Client: The target is a DUF4440 domain-containing protein from Alphaproteobacteria. Its sequence: MGFQDDLTAAATEELDRAMSLGWAQLSKHTPWGDTFEGFTPEGREVCFERAYMWEGGSGGDIRVEVSVYEPRAFEDGVRLTRMITKDGSDG

The starting nanobody: QVQLVESGGGSVQAGGSLRLSCAASGSTSSIRILGWFRQAPGKEREGVAALFVRTGKTYYADSVKGRFTVSLDNAKNTVYLQMNSLKPEDTALYYCAASIRGVGRGGGLFPTRYWGQGTQVTVSA

A model of the two together, with the target as the first chain:
């Protein structure tokens, strides 16, 4: 698996985790997020940043953004987004 | 532990500007997110702006986007909120907030771990 594919797999996994939290929980803290360190599927040490932001105004849909990068190399990282809607539909 | 102290609040006419400051002290090397929340009388506290320390990425509530700018001076461990084109609706107690690394991976939301005491911003018509 190539470098970019490895980071993308890690970001996808964390997007899936964020989507499982649900709109109600995320809405209480948007805009905000979390950070943590971990490993990609191929064992690379990486930093994760998850951000939650309103799409179209407070109380609307929430855009979840996950960035995955090696320490000190954030410009070479991967950033993926997905949307969670208030009515439970995924975007 | 992290201590947060806000300053820079005050009264201003609509259309004016203010700059809030929040000095962080204590175990500041573990801080990963700094930002601002606000609470108006009779309303719930709401997120205003967040800054991710490692990448410098920022996120804003839609109601302040384009008018407010959050920034960080790492050397001083101080986060700022530049508030331009202020409106009466921006009147609130503004809180600095911080989260530290590794706190919330998994099944829960990541509550803000540390709060300042708040600084009052009042915008008159």
């Amino acid at each position: 698996m190539g470098f970019q594919d490895d980071l993308t797999a890690a970001a996808t996994e964390e997007l899936d985790r964020a989507m499982s939290l649900g709109w109600a929980q995320l809405s209480k803290h948007t805009p905000w997020g979390d950070t943590f360190e971990g490993f990609t599927p191929e064992g690379r040490e990486v930093c994760f940043e998850r951000a939650y932001m309103w799409e179209g105004g407070s109380g609307g849909d929430i855009r979840v953004e996950v960035s995955v990068y090696e320490p000190r190399a954030f410009e070479d990282g991967v950033r993926l987004t997905r949307m969670i809607t208030k009515d439970g539909s995924d975007g | 532990q992290v201590q947060l102290v806000e300053s820079g609040g005050g009264s201003v006419q609509a259309g004016g500007s203010l700059r809030l400051s929040c000095a962080a002290s204590g175990s500041t090397s573990s801080i990963r997110i700094l930002g601002w929340f606000r609470q108006a009388p009779g309303k719930e506290r709401e997120g205003v702006a967040a800054l991710f320390v490692r990448t410098g990425k920022t996120y804003y509530a839609d109601s302040v986007k384009g008018r407010f700018t959050v920034s960080l001076d790492n050397a001083k461990n101080t986060v700022y909120l530049q508030m331009n084109s202020l409106k009466p609706e921006d009147t609130a107690l503004y809180y600095c907030a911080a989260s530290i690394r590794g706190v919330g991976r998994g099944g829960g939301l990541f509550p803000t771990r540390y709060w300042g005491q708040g600084t009052q911003v009042t915008v008159s018509a």

What is the site like?

Consultant: It spans several strands and neighboring helices and loops, mixing aromatic and charged side chains. All the structures and binding effects we discuss are computed predictions, not measurements. Numbering runs sequentially along each chain, not by an antibody scheme.

Client: The first step is Gly35Arg with Leu109Gln. Gly35 in CDR1 grazes target Trp32, while Leu109 in CDR3 rests on target Leu21, Gln25 and Leu26. What happens?

Consultant: The pair ranks far lower than the start, and no reliable binding pose emerges. Arginine may crowd the tryptophan, or glutamine may suit the leucines poorly; the effects cannot be separated.

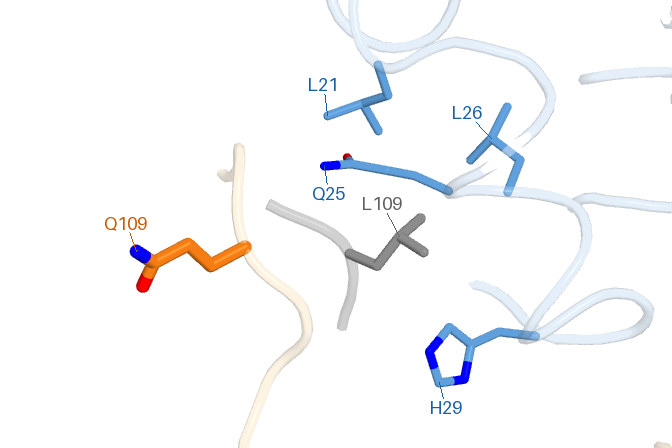
Leu109Gln, overlaid on the earlier pose near target Leu21, Gln25 and Leu26, with the old side chain gray, the new orange and target residues blue. Only one of the repeated predictions is pictured each time, with dashes for its possible hydrogen bonds; only those that persist from model to model count as bonds in the text.

Client: What about Arg101Trp? This CDR3 arginine only brushes target Thr35 and Glu37.

Consultant: It is expected to hurt. The variant cannot be placed with confidence, so it is only a guess that a flexible cation suits this acidic neighborhood better than a bulky ring.

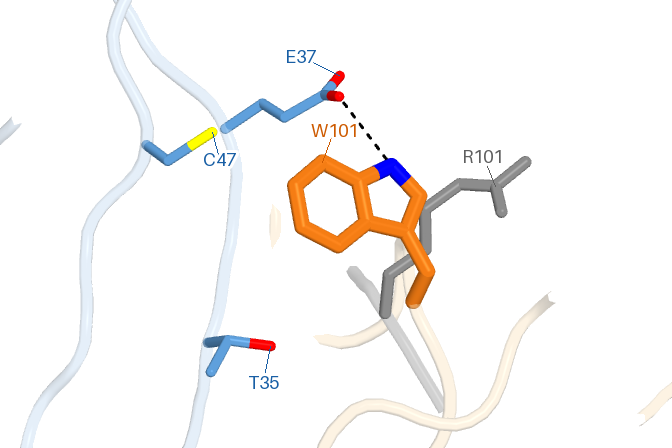
Arg101Trp beside target Thr35, Glu37 and Cys47.

Client: Next is Arg54Val in CDR2, where the arginine forms a salt bridge with target Glu37.

Consultant: This is predicted to boost binding greatly, and it becomes the incumbent, the best design so far. Val54 lies against target Tyr69, while binder Arg105 gains packing against target Glu14 and Phe48 and a hydrogen bond to the backbone of target Phe39. A nonpolar contact and a better seated CDR3 apparently outweigh the salt bridge.

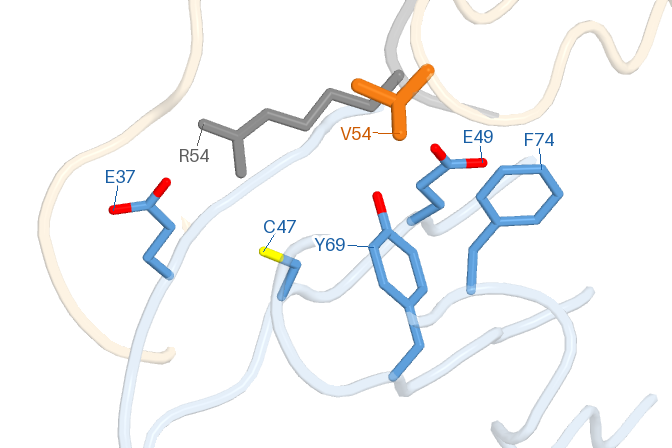
Arg54Val with target Glu37, Tyr69 and Phe74.

Client: How do Arg32Phe and Leu109Pro fare? Arg32 in CDR1 contacts target Thr35, and Leu109 meets target Leu21.

Consultant: The modelled interaction gets much weaker. Phe32 keeps the threonine contact, but Pro109 hardly reaches the leucine, and binder Arg105 leaves target Gly38. Either the lost charge or a stiffened CDR3 could be responsible.

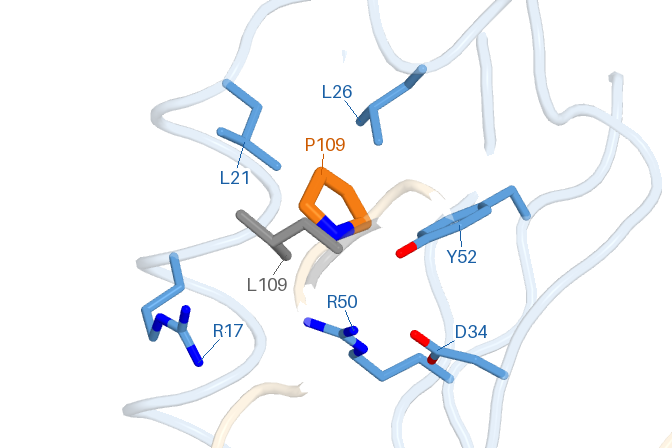
Leu109Pro near target Leu21, Leu26 and Tyr52.

Client: Now take Val54Ala with Gly104Ile, Gly107Glu and Phe110Ile in CDR3. Val54 contacts target Tyr69, Gly104 skims target Phe36 and Glu37, Gly107 has no stable partner, and Phe110 meets target His29.

Consultant: The set is computed to be unfavorable. Ile110 touches target Leu21 and His29, but Ala54 loses firm packing, Ile104 holds nothing, and Glu107 only grazes target Arg17. Thinner coverage of target Tyr69 may contribute.

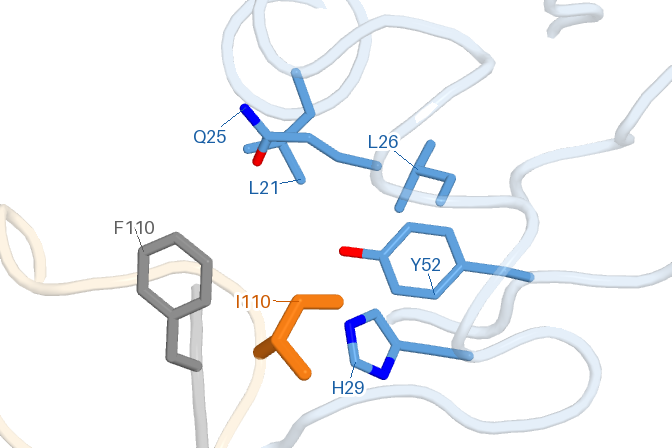
Phe110Ile among target Leu21, Leu26 and His29.

Client: And Leu34Tyr, Phe52Trp, Ile100Glu and Arg105Lys, spread over all three CDRs? Leu34 and Ile100 lightly touch target Trp32 and Thr35, respectively. Phe52 covers target Thr35, Glu49, Arg50 and Ala51. Arg105 has salt bridges to target Glu13 and Glu14, besides its packing and backbone bond.

Consultant: Together they are predicted to diminish binding sharply. Tyr34 stays marginal, Trp52 shifts toward target Trp32 and Gly33, and neither Glu100 nor Lys105 holds a contact. Lysine keeps the charge but lacks arginine's broad hydrogen-bonding head, a plausible cause, though not an isolated one.

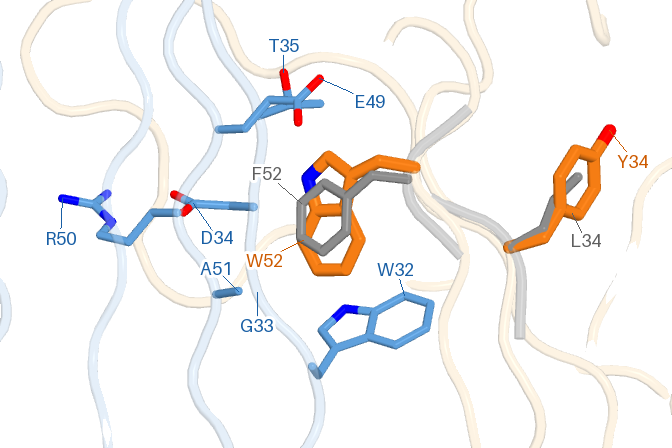
Phe52Trp and Leu34Tyr with target Trp32, Gly33, Glu49 and Ala51.

Client: The next step combines Ile33Trp, Arg101Asn, Gly107Ile and Arg113Leu. Ile33 in CDR1 lies along target Trp32 through Thr35. In CDR3, Arg101 meets target Glu37, Gly107 has no lasting contact, and Arg113 leans on target Trp32.

Consultant: That ranks far lower, with no trustworthy pose to interpret. Tryptophan might be too large against the target strand, but losing the arginines could also matter.

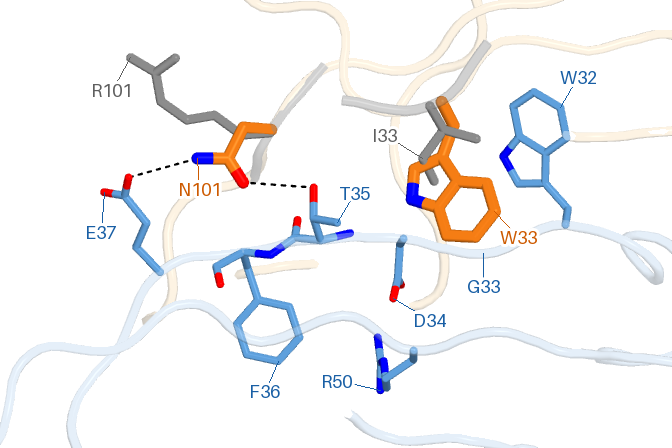
Ile33Trp and Arg101Asn along target Trp32 through Glu37.

Client: What of Thr55Val, Ser99Gly, Arg101Glu and Pro111Asp? Thr55 in CDR2 hydrogen-bonds to target Glu49 and nestles against target Tyr69 and Phe74. In CDR3, Ser99 hydrogen-bonds to target Trp32, Arg101 contacts target Glu37, and Pro111 contacts target Asp34.

Consultant: They are expected to hurt badly. Val55 keeps only the phenylalanine, both hydrogen bonds vanish, Asp111 disengages, and Glu101 puts negative charge beside target Glu37. Repulsion and lost bonds probably add up.

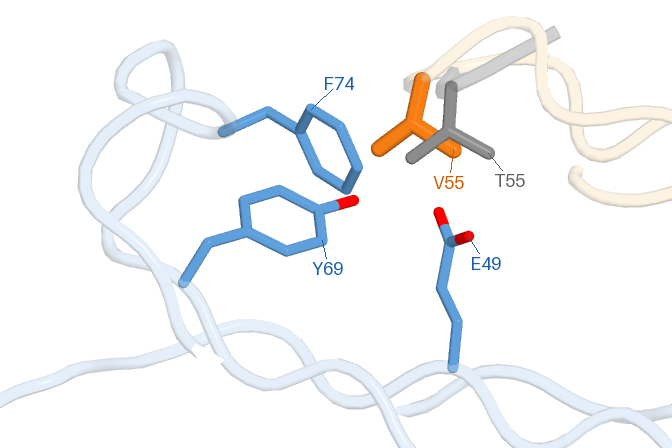
Thr55Val facing target Glu49, Tyr69 and Phe74.

Client: Consider Val54Phe, Ser99Gly, Gly104Met and Leu109Ile. On the target, Val54 contacts Tyr69, Ser99 bonds to Trp32, Gly104 skims Phe36 and Glu37, and Leu109 meets Leu21.

Consultant: The modelled interaction gets weaker. Met104 reaches target Gly38, but the other new residues make only glancing contacts. The added packing seemingly fails to repay those losses.

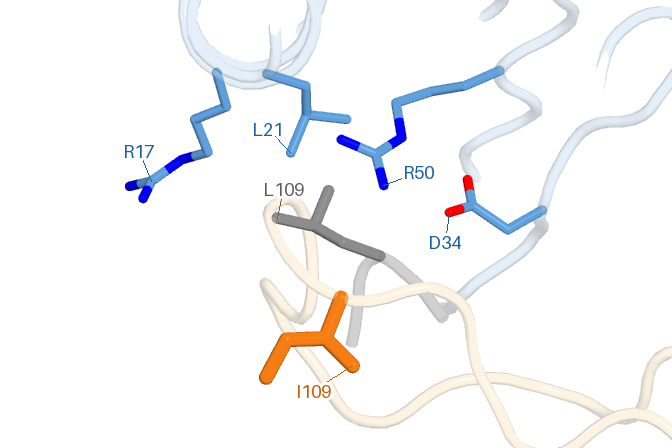
Leu109Ile near target Leu21 and Asp34.

Client: Then come Leu34Met, Lys57Thr, Gly102Arg and Leu109Pro. Leu34 grazes target Trp32. Lys57 in CDR2 bonds to target Glu65 and Ser67 but sits near the positive target Arg79. Gly102 in CDR3 pairs backbones with target Thr35, and Leu109 meets target Leu21.

Consultant: This combination ranks higher and becomes the incumbent. Thr57 hydrogen-bonds to target Arg79. Arg102 keeps the backbone pairing, forms a salt bridge with target Asp34 and lies against target Phe36, despite nearby target Arg50. Met34 remains peripheral, and Pro109 has no stable contact. Better charge matching at binder positions 57 and 102 is a likely explanation, though neither is tested alone.

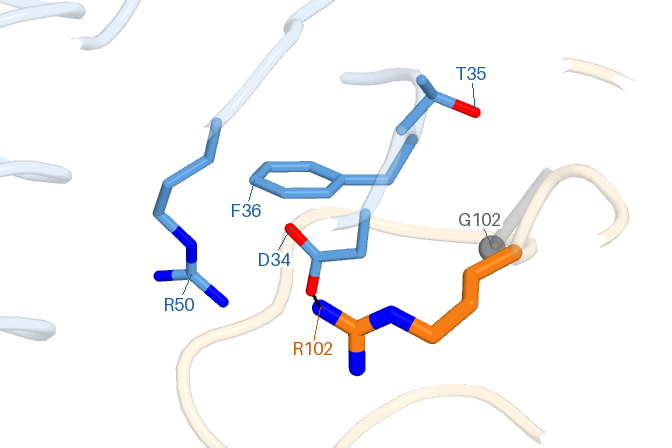
Gly102Arg with target Asp34, Thr35, Phe36 and Arg50.

Client: What does Thr55Trp do alone? The threonine still bonds to target Glu49, beside target Tyr69 and Phe74.

Consultant: It is computed to be strongly unfavorable. Trp55 touches both rings and target Arg79 but loses the glutamate. This suggests that extra surface cannot replace a small hydrogen-bond donor here.

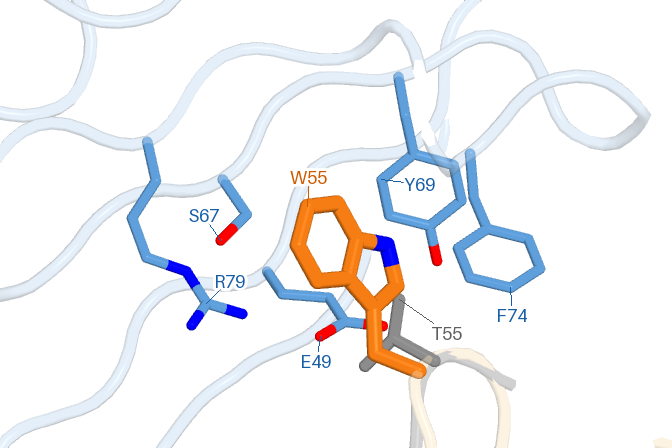
Thr55Trp among target Glu49, Tyr69, Phe74 and Arg79.

Client: And Phe110His? In the incumbent, Phe110 sits among target Leu21, Leu26, His29 and Tyr52.

Consultant: The substitution is predicted to diminish binding greatly. His110 retains only target His29. A smaller, more polar ring probably serves this largely hydrophobic patch poorly.

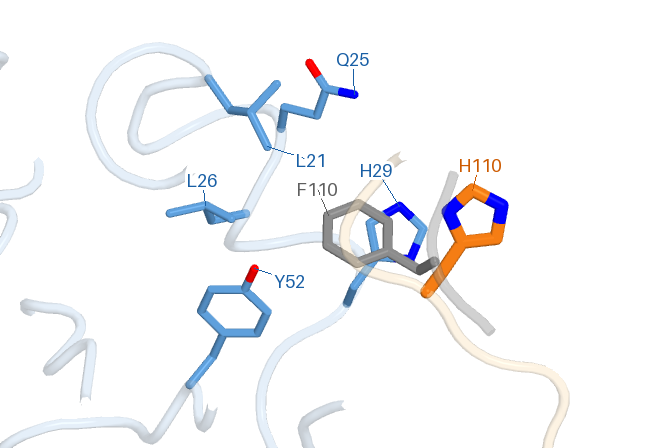
Phe110His with target Leu21, Leu26, His29 and Tyr52.

Client: How about Ser99Phe? The serine both touches and hydrogen-bonds to target Trp32.

Consultant: It ranks lower. Phe99 contacts the tryptophan without the bond, while binder Ile33 and Ala97 lose their packing against it. The large ring may be displacing its neighbors.

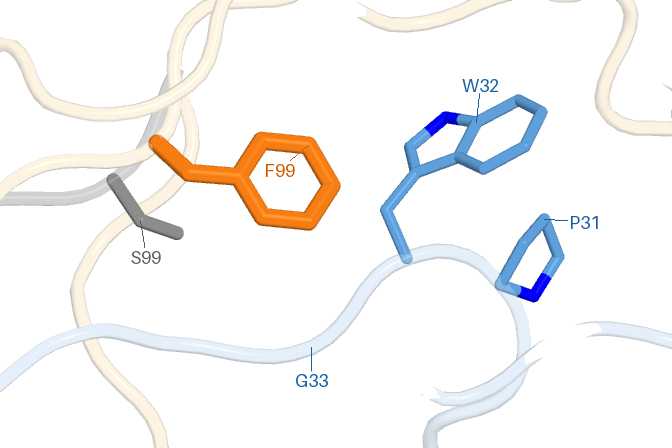
Ser99Phe beside target Pro31, Trp32 and Gly33.

Client: Next, Thr55Ala comes with Gly106Ser. Thr55 engages target Glu49, Tyr69 and Phe74, while Gly106 in CDR3 brushes target Arg17 and Phe36.

Consultant: Here the modelled interaction gets much weaker. Ala55 keeps target Phe74 but bonds to the glutamate only through its backbone, Ser106 stays marginal, and binder Thr57 loses its bond to target Arg79. The missing threonine hydroxyl would fit the other results at position 55, although Ser106 may contribute.

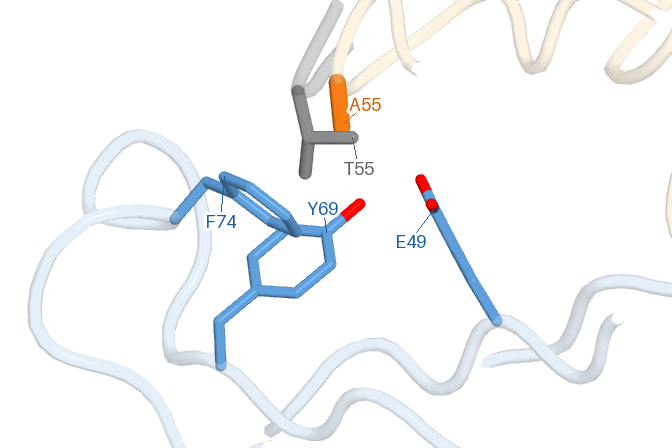
Thr55Ala next to target Glu49, Tyr69 and Phe74.

Client: What follows from Arg32Gly and Phe110Trp? Arg32 rests on target Thr35, and Phe110 on target Leu21, Leu26, His29 and Tyr52.

Consultant: The pair is expected to help, and it makes the new incumbent. Trp110 lies against target Gln25 and His29. Gly32 scarcely reaches target Thr35, which binder Arg101 now contacts, and binder Thr55 adds a backbone bond to target Glu49. Both new residues have less contact than before, so their own packing does not explain the gain; the loops may settle better overall.

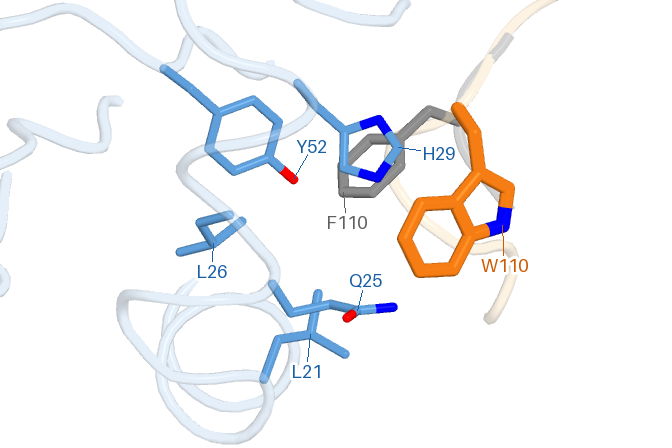
Phe110Trp with target Leu21, Gln25 and His29.

Client: What about Ser99Gly by itself? The serine still bonds to target Trp32.

Consultant: That is computed to be unfavorable. Gly99 hardly touches the tryptophan, and binder Thr57 loses its bond to target Arg79. Since both larger and smaller replacements rank lower, the serine's hydrogen bond probably matters.

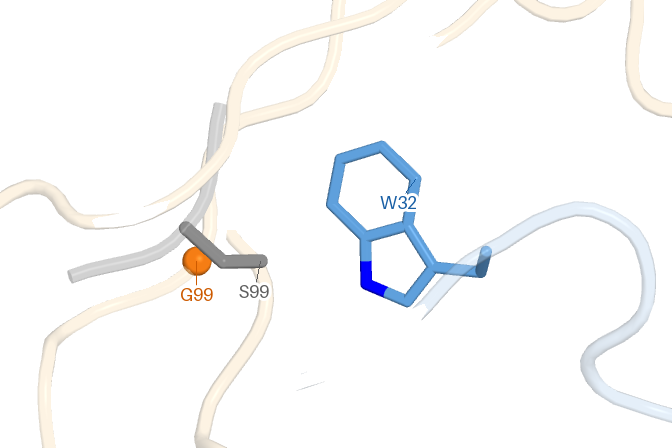
Ser99Gly beside target Trp32.

Client: Now take Ala50Thr and Val54Tyr in CDR2, with Arg102Gly and Val103Pro in CDR3. Ala50 contacts target Trp32, and Val54 target Tyr69 and Phe74. Arg102 bridges to target Asp34 and pairs backbones with target Thr35 and Glu37. Val103 grazes that glutamate.

Consultant: Predicted binding is about unchanged, so the incumbent stays. Thr50 adds target Met53, Tyr54 keeps both rings, Gly102 retains only the bond to target Thr35, and Pro103 has no steady partner. Binder Arg105 picks up backbone pairing with target Glu37. Gains and losses may cancel.

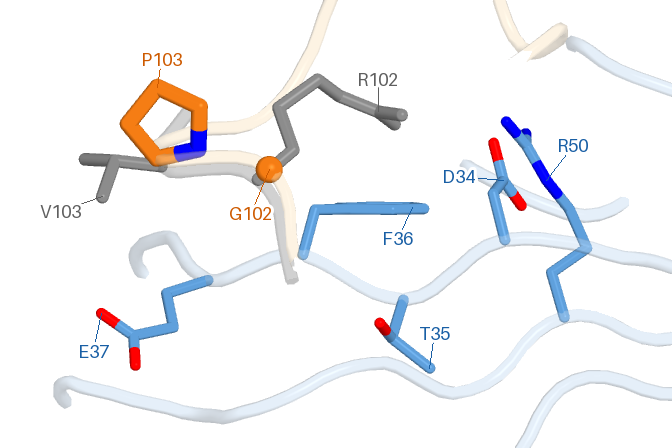
Arg102Gly and Val103Pro along target Asp34 through Glu37.

Client: Which design is best overall?

Consultant: The one carrying Arg32Gly, Leu34Met, Arg54Val, Lys57Thr, Gly102Arg, Leu109Pro and Phe110Trp. It ranks far higher than the start, with a confidently predicted interface: QVQLVESGGGSVQAGGSLRLSCAASGSTSSIGIMGWFRQAPGKEREGVAALFVVTGTTYYADSVKGRFTVSLDNAKNTVYLQMNSLKPEDTALYYCAASIRRVGRGGGPWPTRYWGQGTQVTVSA

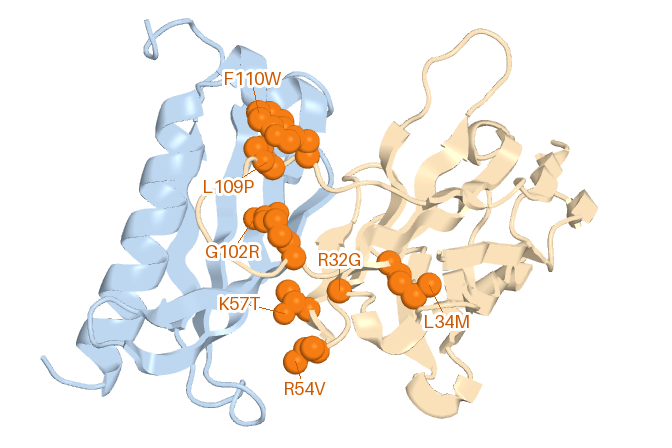
The whole final complex, with the target pale blue, the binder pale orange and side chains that differ from the start as orange spheres.

Client: So what does this target want from a binder?

Consultant: The predictions favor small hydroxyl side chains at two binder positions: Thr55 for target Glu49, and Ser99 for target Trp32, which binder Ile33, Phe37, Ala50, Ala97 and Arg113 also surround. They favor an uncharged residue such as valine at 54, against target Tyr69 and Phe74, and a large aromatic at 110, beside target His29.

They also favor CDR3 arginines facing the target's acids: Arg101 at Glu37, Arg105 at Glu13 and Glu14, and Arg102 at Asp34, although that last one appears replaceable. Backbone pairing with target Thr35 and Glu37 supports the loop, and neutral Thr57 in CDR2 seems to suit target Arg79. The evidence for positions 57, 102 and 105 comes only from combined substitutions.

The predictions argue against adding bulk or removing the hydroxyl at 55 or 99, against histidine at 110 and tryptophan at 101, and, less directly, against placing acidic side chains beside target Asp34 and Glu37.